A surface crowded with charged side chains is hard to bind, because water already solvates it well and a binder must compensate for the water it displaces. The site considered here, on a MazG nucleotide pyrophosphohydrolase domain-containing protein from Alicyclobacillus, poses this problem. It is mostly helical and mixes many glutamates with basic residues, histidines and a few nonpolar side chains.

Target sequence: MTRQEAFQKIHEERKRQDHLHPEWHGHQHGLVVLAEEFGEVAKALYEYHQDPTADRYEELKEELVQVAAVCVRWLEHLE

The binder is a 121-residue nanobody, and it begins without a reliably predicted pose on the target.

Starting sequence: QVQLVESGGGLVQPGGSLRLSCAASGIRFRKAVAGWYRQAPGKQRELVARSSRLYPDIYADSVKGRFTISRDNDKSTVYLQMNSLKPEDTAVYYCNIIWGDLGEDDADESWGQGTQVTVSS

Predicted starting complex, target first:
């Protein structure tokens, strides 16, 4: 995945987040979401190392994109 | 391939209860956003309830306190418990599942066929 492809996937996930979750629920909730998504990255990486399949590799990439999008959303609500 | 199987609709008296079910297959259900929409004759389709991971459930104001959305990840099923039903709840109810897959297909939304709910005295 190139840098440009990664930014595009993060942008697409941010648009999806706005569609599904239009309201910002504050910084404490933002931290809860970030922490959970980080945990999903750790799980996906562990599972990939146990059995390195293409599907598990794609799941790892998906979780990383979700973490980045959560960070972008949180930055949008800082001044 | 994604398949949605809706059930639980029917005819009920005012004040009665129904439980709608939507079983999904062919998706990673745990992280999916699942919801129910309804469309009455001559009306636009409207969101009734939505369930997602880590976010509060969303309800239309007209159903708050009467309807409860829930999910069973082991059965890949979303439910709508409808209590204290009123004639204005009469509509076709649609299951909606939104899921993401970075691997193959950009289509990430599926709709059920609809189930009729009729509340009639």
């Amino acid at each position: 995945m190139t840098r440009q492809e990664a930014f595009q996937k993060i942008h697409e996930e941010r648009k999806r987040q706005d569609h599904l979750h239009p309201e910002w629920h504050g910084h404490q909730h933002g931290l809860v979401v970030l922490a959970e998504e980080f945990g999903e990255v750790a799980k996906a990486l562990y599972e990939y190392h146990q059995d390195p399949t293409a599907d598990r590799y794609e799941e790892l990439k998906e979780e990383l994109v979700q973490v980045a999008a959560v960070c972008v959303r949180w930055l949008e609500h800082l001044e | 391939q994604v398949q949605l199987v809706e059930s639980g609709g029917g005819l009920v008296q005012p004040g009665g209860s129904l439980r709608l079910s939507c079983a999904a297959s062919g998706i990673r259900f745990r992280k999916a956003v699942a919801g129910w929409y309804r469309q009455a004759p001559g009306k636009q389709r409207e969101l009734v309830a939505r369930s997602s991971r880590l976010y509060p459930d969303i309800y239309a104001d007209s159903v708050k306190g009467r309807f409860t959305i829930s999910r069973d990840n082991d059965k890949s099923t979303v439910y709508l418990q409808m209590n204290s039903l009123k004639p204005e709840d009469t509509a076709v109810y649609y299951c909606n599942i939104i899921w993401g897959d970075l691997g193959e297909d950009d289509a990430d939304e599926s709709w059920g066929q609809g189930t009729q709910v009729t509340v009639s005295s």

All structures and binding effects here are computed, not measured. Numbering is sequential along each chain, with no antibody scheme, and every mutation is in the binder.

## Round 1: CDR2 and position 102

Together, p.Leu54Thr, p.Tyr55His, p.Pro56Tyr and p.Leu102Lys decrease the binder's predicted affinity. Neither design has a dependable pose, so contacts cannot explain the loss. The start remains the running best.

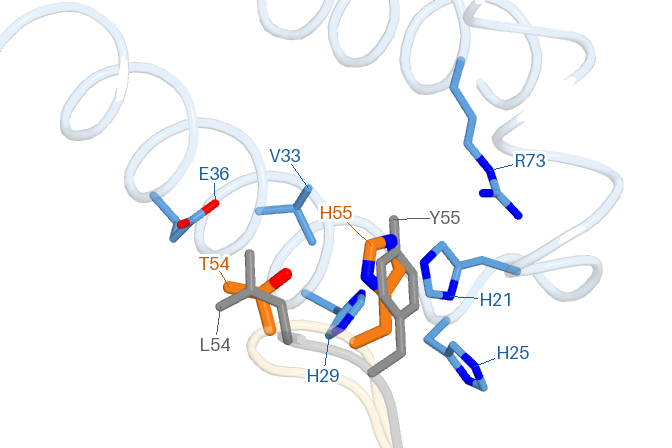
Binder p.Tyr55His and p.Leu54Thr with target His21, His29 and Val33, showing old side chains in gray, new ones in orange and target residues in blue. Each close-up shows one of several predicted models, with close polar atoms joined by dashes; a bond that most other predictions lack is treated as absent in the text.

## Round 2: All three loops

Next come p.Arg30Tyr, p.Lys31Gly, p.Pro56Val and p.Leu102Tyr. The prediction is reduced binding, so none is kept. Removing two positive charges may be costly against an acidic site, but there is no trustworthy pose to confirm this.

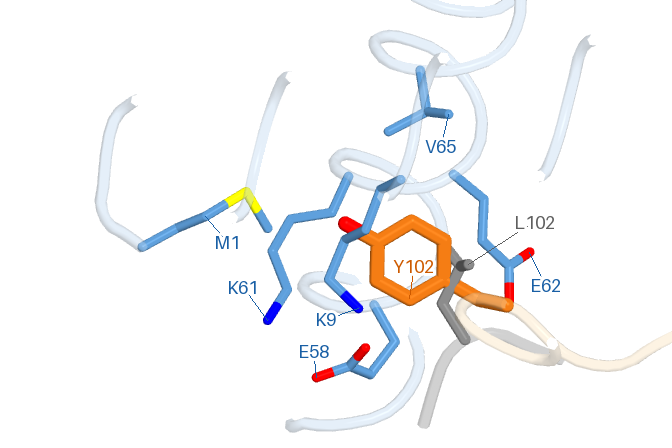
Binder p.Leu102Tyr with target Lys9, Glu58, Lys61 and Glu62.

## Round 3: CDR2 and CDR3

Following p.Arg53Gly, p.Leu54Phe, p.Ile98Val and p.Gly103Arg, the binder is expected to bind less tightly. Net charge is unchanged, and the uncertain placement leaves the cause open. The set is dropped.

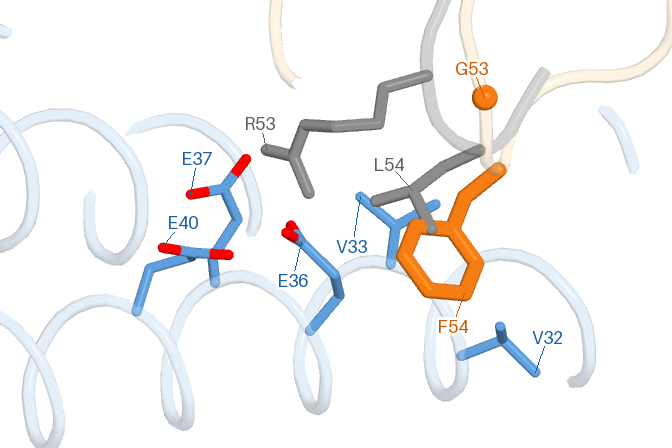
Binder p.Leu54Phe and p.Arg53Gly with target Val33, Glu36 and Glu40.

## Round 4: Lysine at 102

Against the running best, p.Leu102Lys is predicted to be about equivalent. This added positive charge does not settle the pose and is not kept. Its neutrality suggests that the loss in round 1 involves the CDR2 mutations.

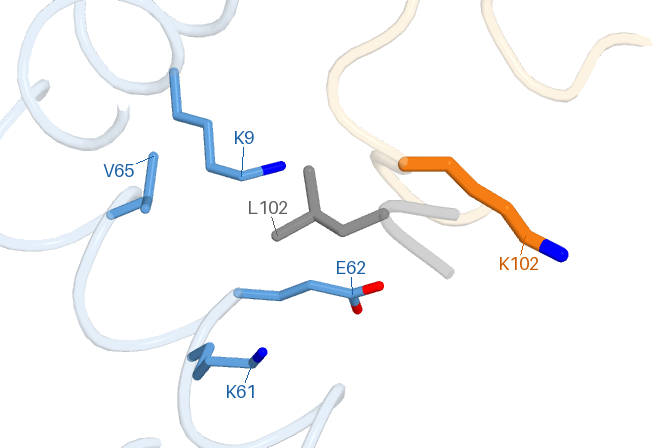
Binder p.Leu102Lys with target Lys9, Lys61, Glu62 and Val65.

## Round 5: Three charges and a leucine

With p.Arg53Ser, p.Leu54His, p.Asp105Gly and p.Glu109Ser, modelled binding deteriorates. The binder sheds one basic and two acidic side chains, but has no reliable contacts to interpret. The running best stands.

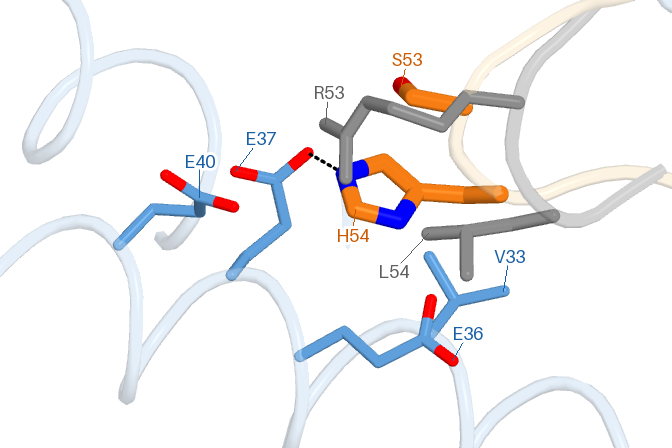
Binder p.Leu54His and p.Arg53Ser with target Val33, Glu36 and Glu40.

## Round 6: Positions 30, 54, 101 and 102

Combined, p.Arg30Phe, p.Leu54Met, p.Asp101Thr and p.Leu102Met leave predicted affinity essentially unaltered. Methionine preserves leucine's nonpolar character and approximate size, which may make it tolerable. The pose remains unresolved, and nothing carries forward.

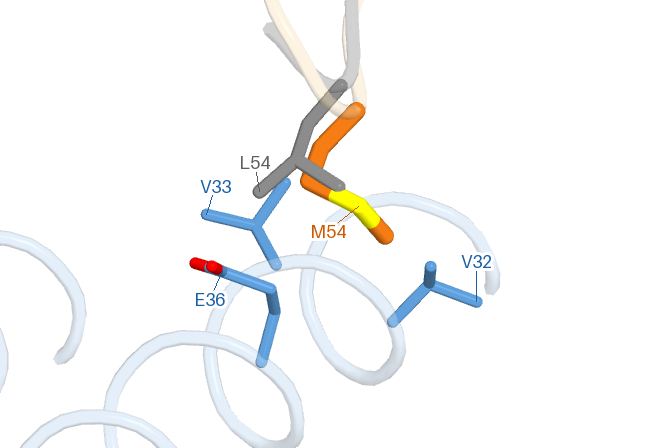
Binder p.Leu54Met with target Val32, Val33 and Glu36.

## Round 7: A glycine and three aspartates

Now consider p.Gly100Arg, p.Asp101Tyr, p.Asp105Tyr and p.Asp106Thr. The prediction is enhanced binding, and a credible pose appears.

Binder Arg100 forms a salt bridge with target Glu13 and lies against target Arg16, despite their like charges. Binder Tyr105 rests on target Lys9 and Val65, where its ring suits the hydrocarbon parts of both. Binder Tyr101 and Thr106 only graze target Glu62 and Glu12, respectively.

Removing three carboxylates probably also eases repulsion from the acidic surface. No single mutation can take the credit, and all four enter the running best.

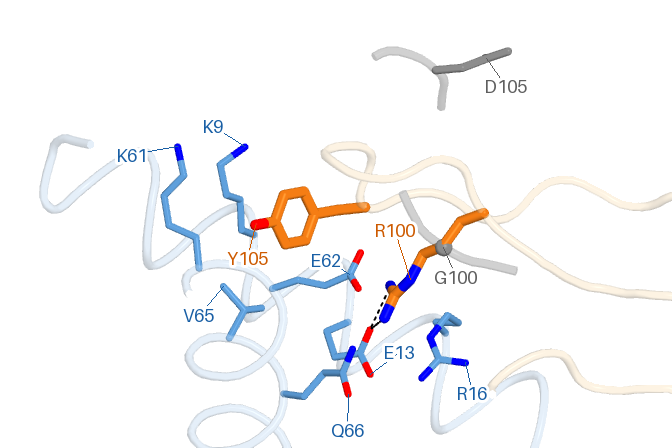
Binder p.Gly100Arg and p.Asp105Tyr with target Lys9, Glu13, Arg16 and Val65.

## Round 8: Threonine at 54

Following p.Leu54Thr, the binder is expected to bind far less tightly. Binder Leu54 nestles against target Val33 and Glu36, while its backbone hydrogen-bonds to target His29. With threonine, no dependable pose remains. A shorter, polar, beta-branched side chain probably cannot reproduce that fit, so leucine stays.

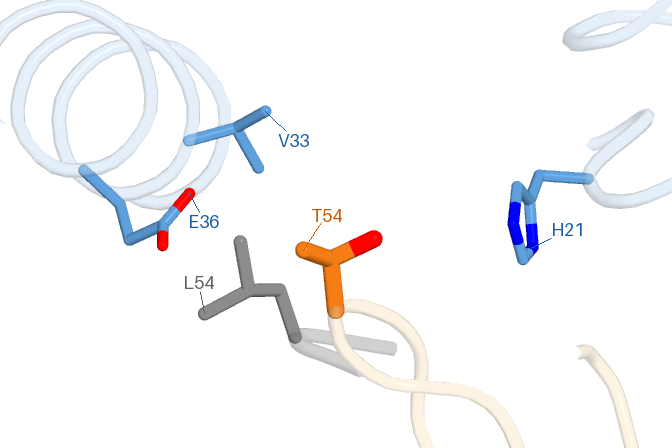
Binder p.Leu54Thr laid onto the earlier pose, with target His21, Val33 and Glu36.

## Round 9: Positions 53, 54, 98 and 105

Against the running best, the set p.Arg53His, p.Leu54Asp, p.Ile98Lys and p.Tyr105His is predicted to bind more weakly. It is dropped, its pose uncertain. Binder Arg53 bridges to target Glu36 and Glu40, which a shorter, mostly neutral histidine would struggle to do. The new Asp54 would face target Glu36, and Lys98 puts a charge where isoleucine meets target Leu20. Any of these, or the loss of binder Tyr105, could contribute.

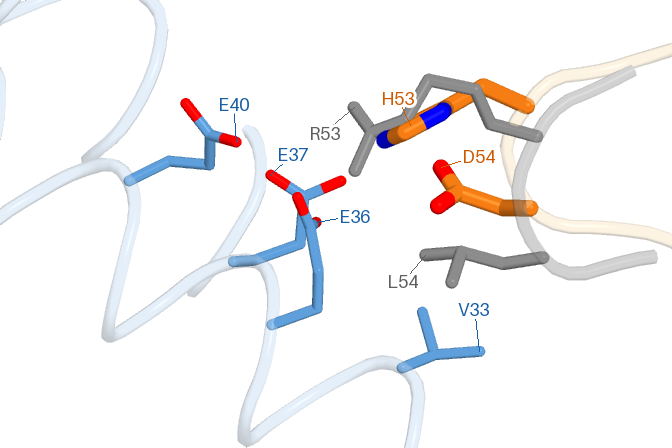
Binder p.Arg53His and p.Leu54Asp laid onto the earlier pose, with target Val33, Glu36 and Glu40.

## Round 10: Isoleucine at 105

With p.Tyr105Ile, modelled binding deteriorates. The tyrosine covers target Lys9 and Val65, whereas the isoleucine variant cannot be placed reliably. Hydrophobicity alone seems insufficient, and the ring's reach, flat face or hydroxyl may matter. Tyrosine stays.

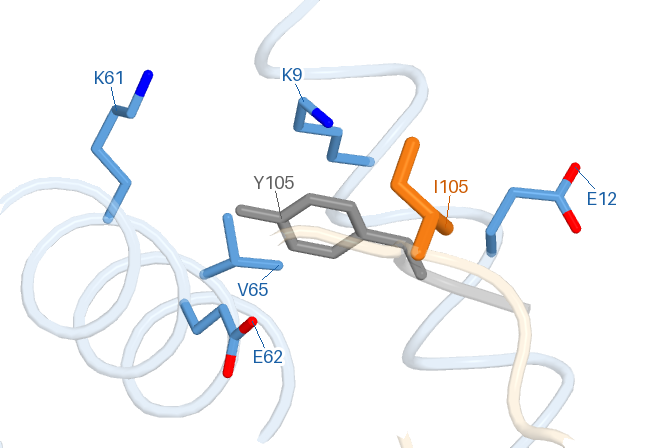
Binder p.Tyr105Ile with target Lys9, Lys61, Glu62 and Val65.

## Round 11: Isoleucine at 102

The p.Leu102Ile mutation does not appreciably alter predicted affinity. Isoleucine keeps leucine's packing against target Asp55 and Glu58 but loses that against Glu59. Elsewhere, binder Gly103 gains a backbone hydrogen bond to target Glu62, and binder Tyr55 loses its packing with target His25. These exchanges may roughly cancel, and the running best keeps leucine.

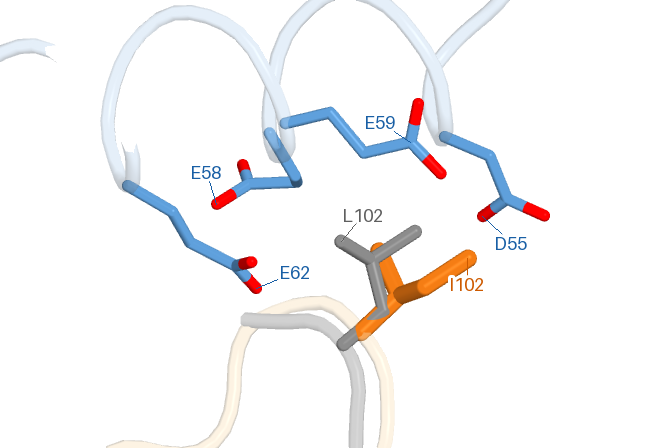
Binder p.Leu102Ile with target Asp55, Glu58, Glu59 and Glu62.

## Round 12: Positions 100 to 103

Next are p.Arg100Tyr, p.Tyr101Lys, p.Leu102Ser and p.Gly103Thr. The prediction is reduced binding, with no settled pose. Tyrosine cannot replace binder Arg100's salt bridge to target Glu13, and serine offers less surface than leucine to target Asp55, Glu58 and Glu59. The effects cannot be separated, and all four are discarded.

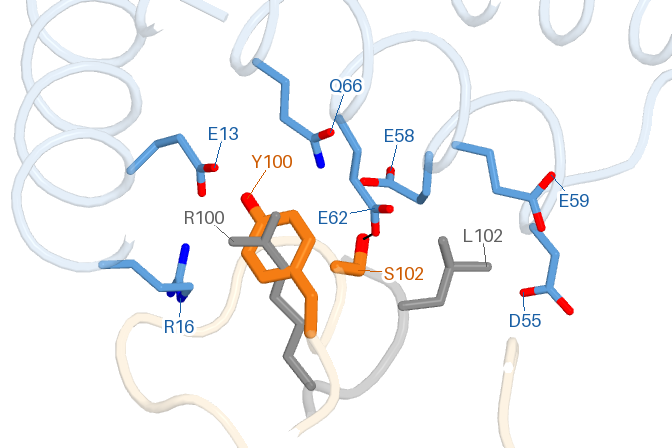
Binder p.Arg100Tyr and p.Leu102Ser with target Glu13, Arg16, Asp55 and Glu59.

## Round 13: CDR1 and CDR3

Following p.Val33Ile, p.Trp99Tyr, p.Tyr105Gly and p.Thr106Gly, the binder is expected to bind less tightly. The pose becomes uncertain and the set is dropped. The glycines remove the ring lying on target Lys9 and Val65 and may loosen CDR3. Binder Val33 contacts target Leu20, so its replacement could also matter, while binder Trp99 has no steady contact to lose.

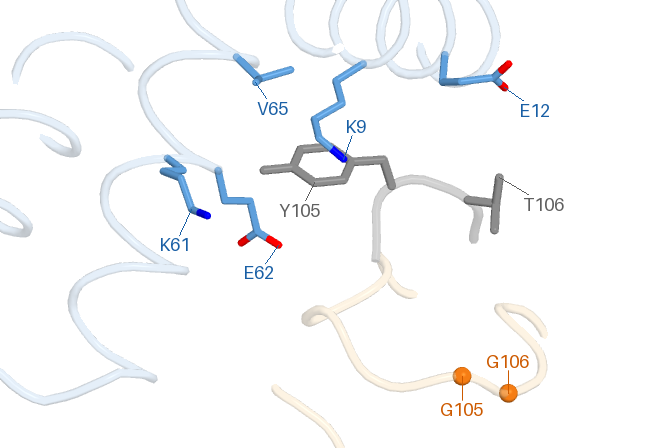
Binder p.Tyr105Gly and p.Thr106Gly laid onto the earlier pose, with target Lys9, Glu12 and Val65.

## Round 14: Threonine at 55

Against the running best, p.Tyr55Thr is predicted to be far weaker. Binder Tyr55 sits against target His21, His25 and His29, whose rings suit an aromatic partner. Threonine retains a hydroxyl but yields no reliable pose, suggesting that the position needs tyrosine's size and reach. Tyrosine is retained.

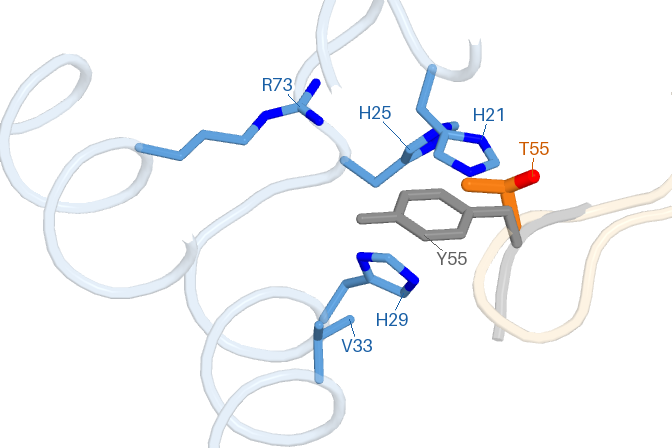
Binder p.Tyr55Thr laid onto the earlier pose, with target His21, His25 and His29.

## Round 15: Two arginines and two leucines

With p.Arg28Asn, p.Arg50Gln, p.Leu54Tyr and p.Leu102His, modelled binding deteriorates sharply. No credible pose survives, and none is kept. Asparagine cannot preserve binder Arg28's salt bridge to target Glu62, and both leucines give way to differently shaped rings at packing positions. Binder Arg50 only brushes target His19 and Leu20, though its charge may count. The loss cannot be assigned to one mutation.

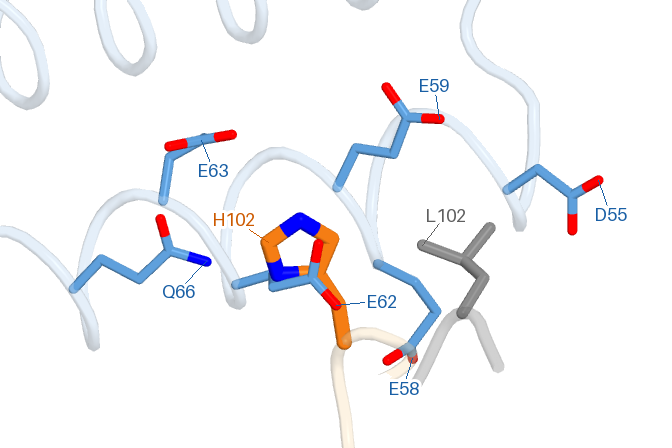
Binder p.Leu102His laid onto the earlier pose, with target Asp55, Glu58 and Glu59.

## Round 16: Aspartate at 107

The p.Ala107Asp mutation increases the binder's predicted affinity and joins the running best. Alanine scarcely reaches target Arg16, whereas aspartate packs against it and forms a salt bridge. This apparently outweighs a lost bridge between binder Lys31 and target Glu37. Even on an acidic target, a carboxylate can help when it has a positive partner.

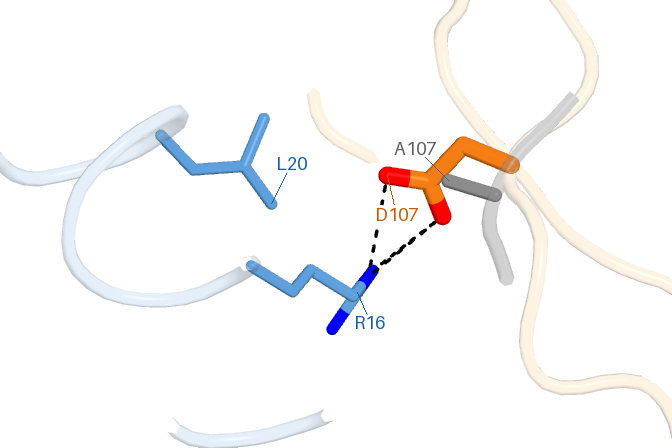
Binder p.Ala107Asp with target Arg16 and Leu20.

## Round 17: Positions 55, 102, 104 and 105

Now take p.Tyr55Ser, p.Leu102Arg, p.Glu104Asn and p.Tyr105Leu. The prediction is greatly reduced binding, without a dependable pose, so the set is dropped. It removes one binder ring from the target histidines and another from target Lys9. This agrees with rounds 10 and 14, although the other two mutations may contribute.

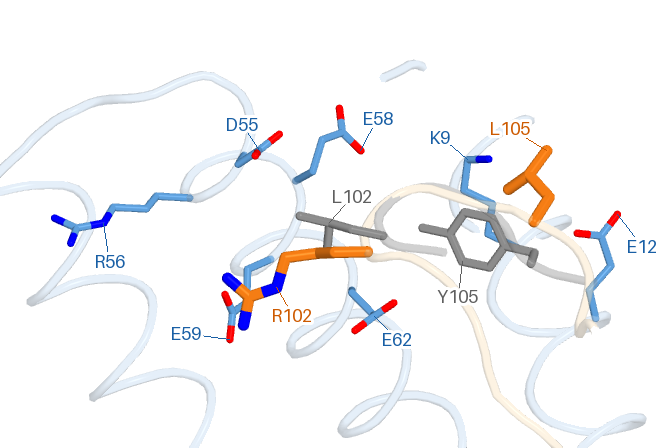
Binder p.Leu102Arg and p.Tyr105Leu laid onto the earlier pose, with target Lys9, Asp55, Glu58 and Glu59.

## Round 18: Arginine at 104

Against the running best, p.Glu104Arg is predicted to be stronger, and it carries forward. Both side chains merely skim target Glu62, so direct contact does not explain the gain. Reversing the charge may improve longer-range attraction to the acidic surface.

Other contacts shift too. Binder Arg28 moves its salt bridge from target Glu62 to Glu59. Binder Arg53 gains packing with target Glu36 but loses a bridge to Glu37. Binder Tyr55 gains packing with target Val33, while binder Ile98 loses it with target Leu20.

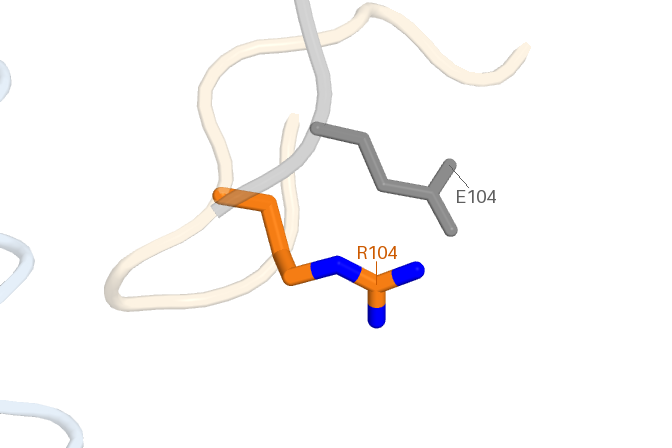
Binder p.Glu104Arg, with no target residue close enough to be drawn.

## Round 19: Positions 33, 52, 55 and 103

Following p.Val33Arg, p.Ser52Asp, p.Tyr55Phe and p.Gly103Ser, the binder is expected to bind far less tightly. The pose becomes unreliable and the running best stands. The first two mutations introduce charges near target Leu20 and His21. Phenylalanine removes a hydroxyl from the ring beside the target histidines, and serine may disturb binder Gly103's backbone hydrogen bond to target Glu59. Which matters most is unresolved.

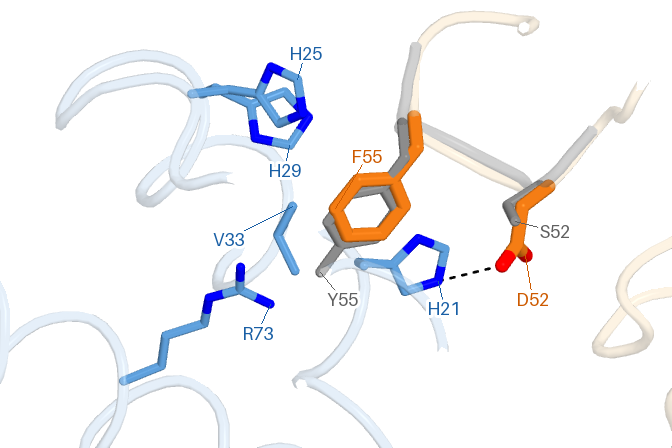
Binder p.Tyr55Phe and p.Ser52Asp with target His21, His25, His29 and Val33.

## The design and its interface

The overall best is the design from round 18, carrying p.Gly100Arg, p.Asp101Tyr, p.Glu104Arg, p.Asp105Tyr, p.Asp106Thr and p.Ala107Asp, all in CDR3. Its predicted binding is far better than the start's, and its interface is modelled with moderate confidence.

Final sequence: QVQLVESGGGLVQPGGSLRLSCAASGIRFRKAVAGWYRQAPGKQRELVARSSRLYPDIYADSVKGRFTISRDNDKSTVYLQMNSLKPEDTAVYYCNIIWRYLGRYTDDESWGQGTQVTVSS

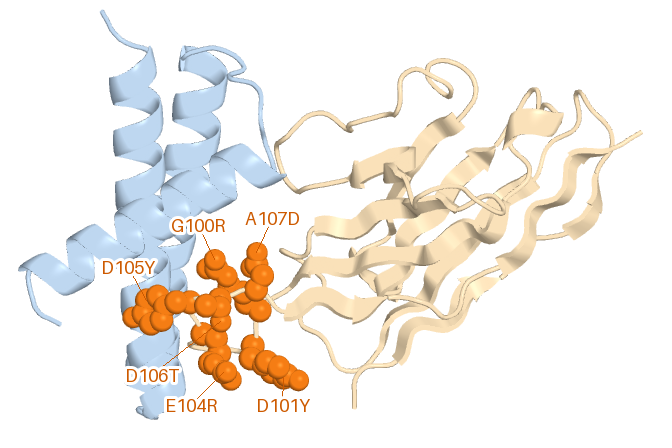
The whole final complex, with the target pale blue, the binder pale orange and side chains that differ from the start as orange spheres.

The predictions favor positive binder side chains facing the target's glutamates. In binder-to-target order, Arg28 pairs with Glu59, Arg30 with Glu40, Lys31 with Glu63, Arg53 with Glu36 and Glu40, and Arg100 with Glu13 and Glu62. Arginine is also favored over glutamate at binder position 104. The local exception is binder Asp107, which pairs with target Arg16.

For packing, single mutations give the clearest support to three binder residues. Leu54 lies against target Glu36 and makes a backbone hydrogen bond to His29. Tyr55 meets target His21, His29 and Val33. Tyr105 contacts target Met1, Lys9, Lys61 and Glu62 and hydrogen-bonds to Glu58. Binder position 102, beside target Asp55 and Glu59, appears to accept leucine or isoleucine.

The predictions disfavor CDR3 carboxylates that lack a positive partner, a small polar residue at binder position 54, and smaller side chains in place of the binder's tyrosines at 55 and 105.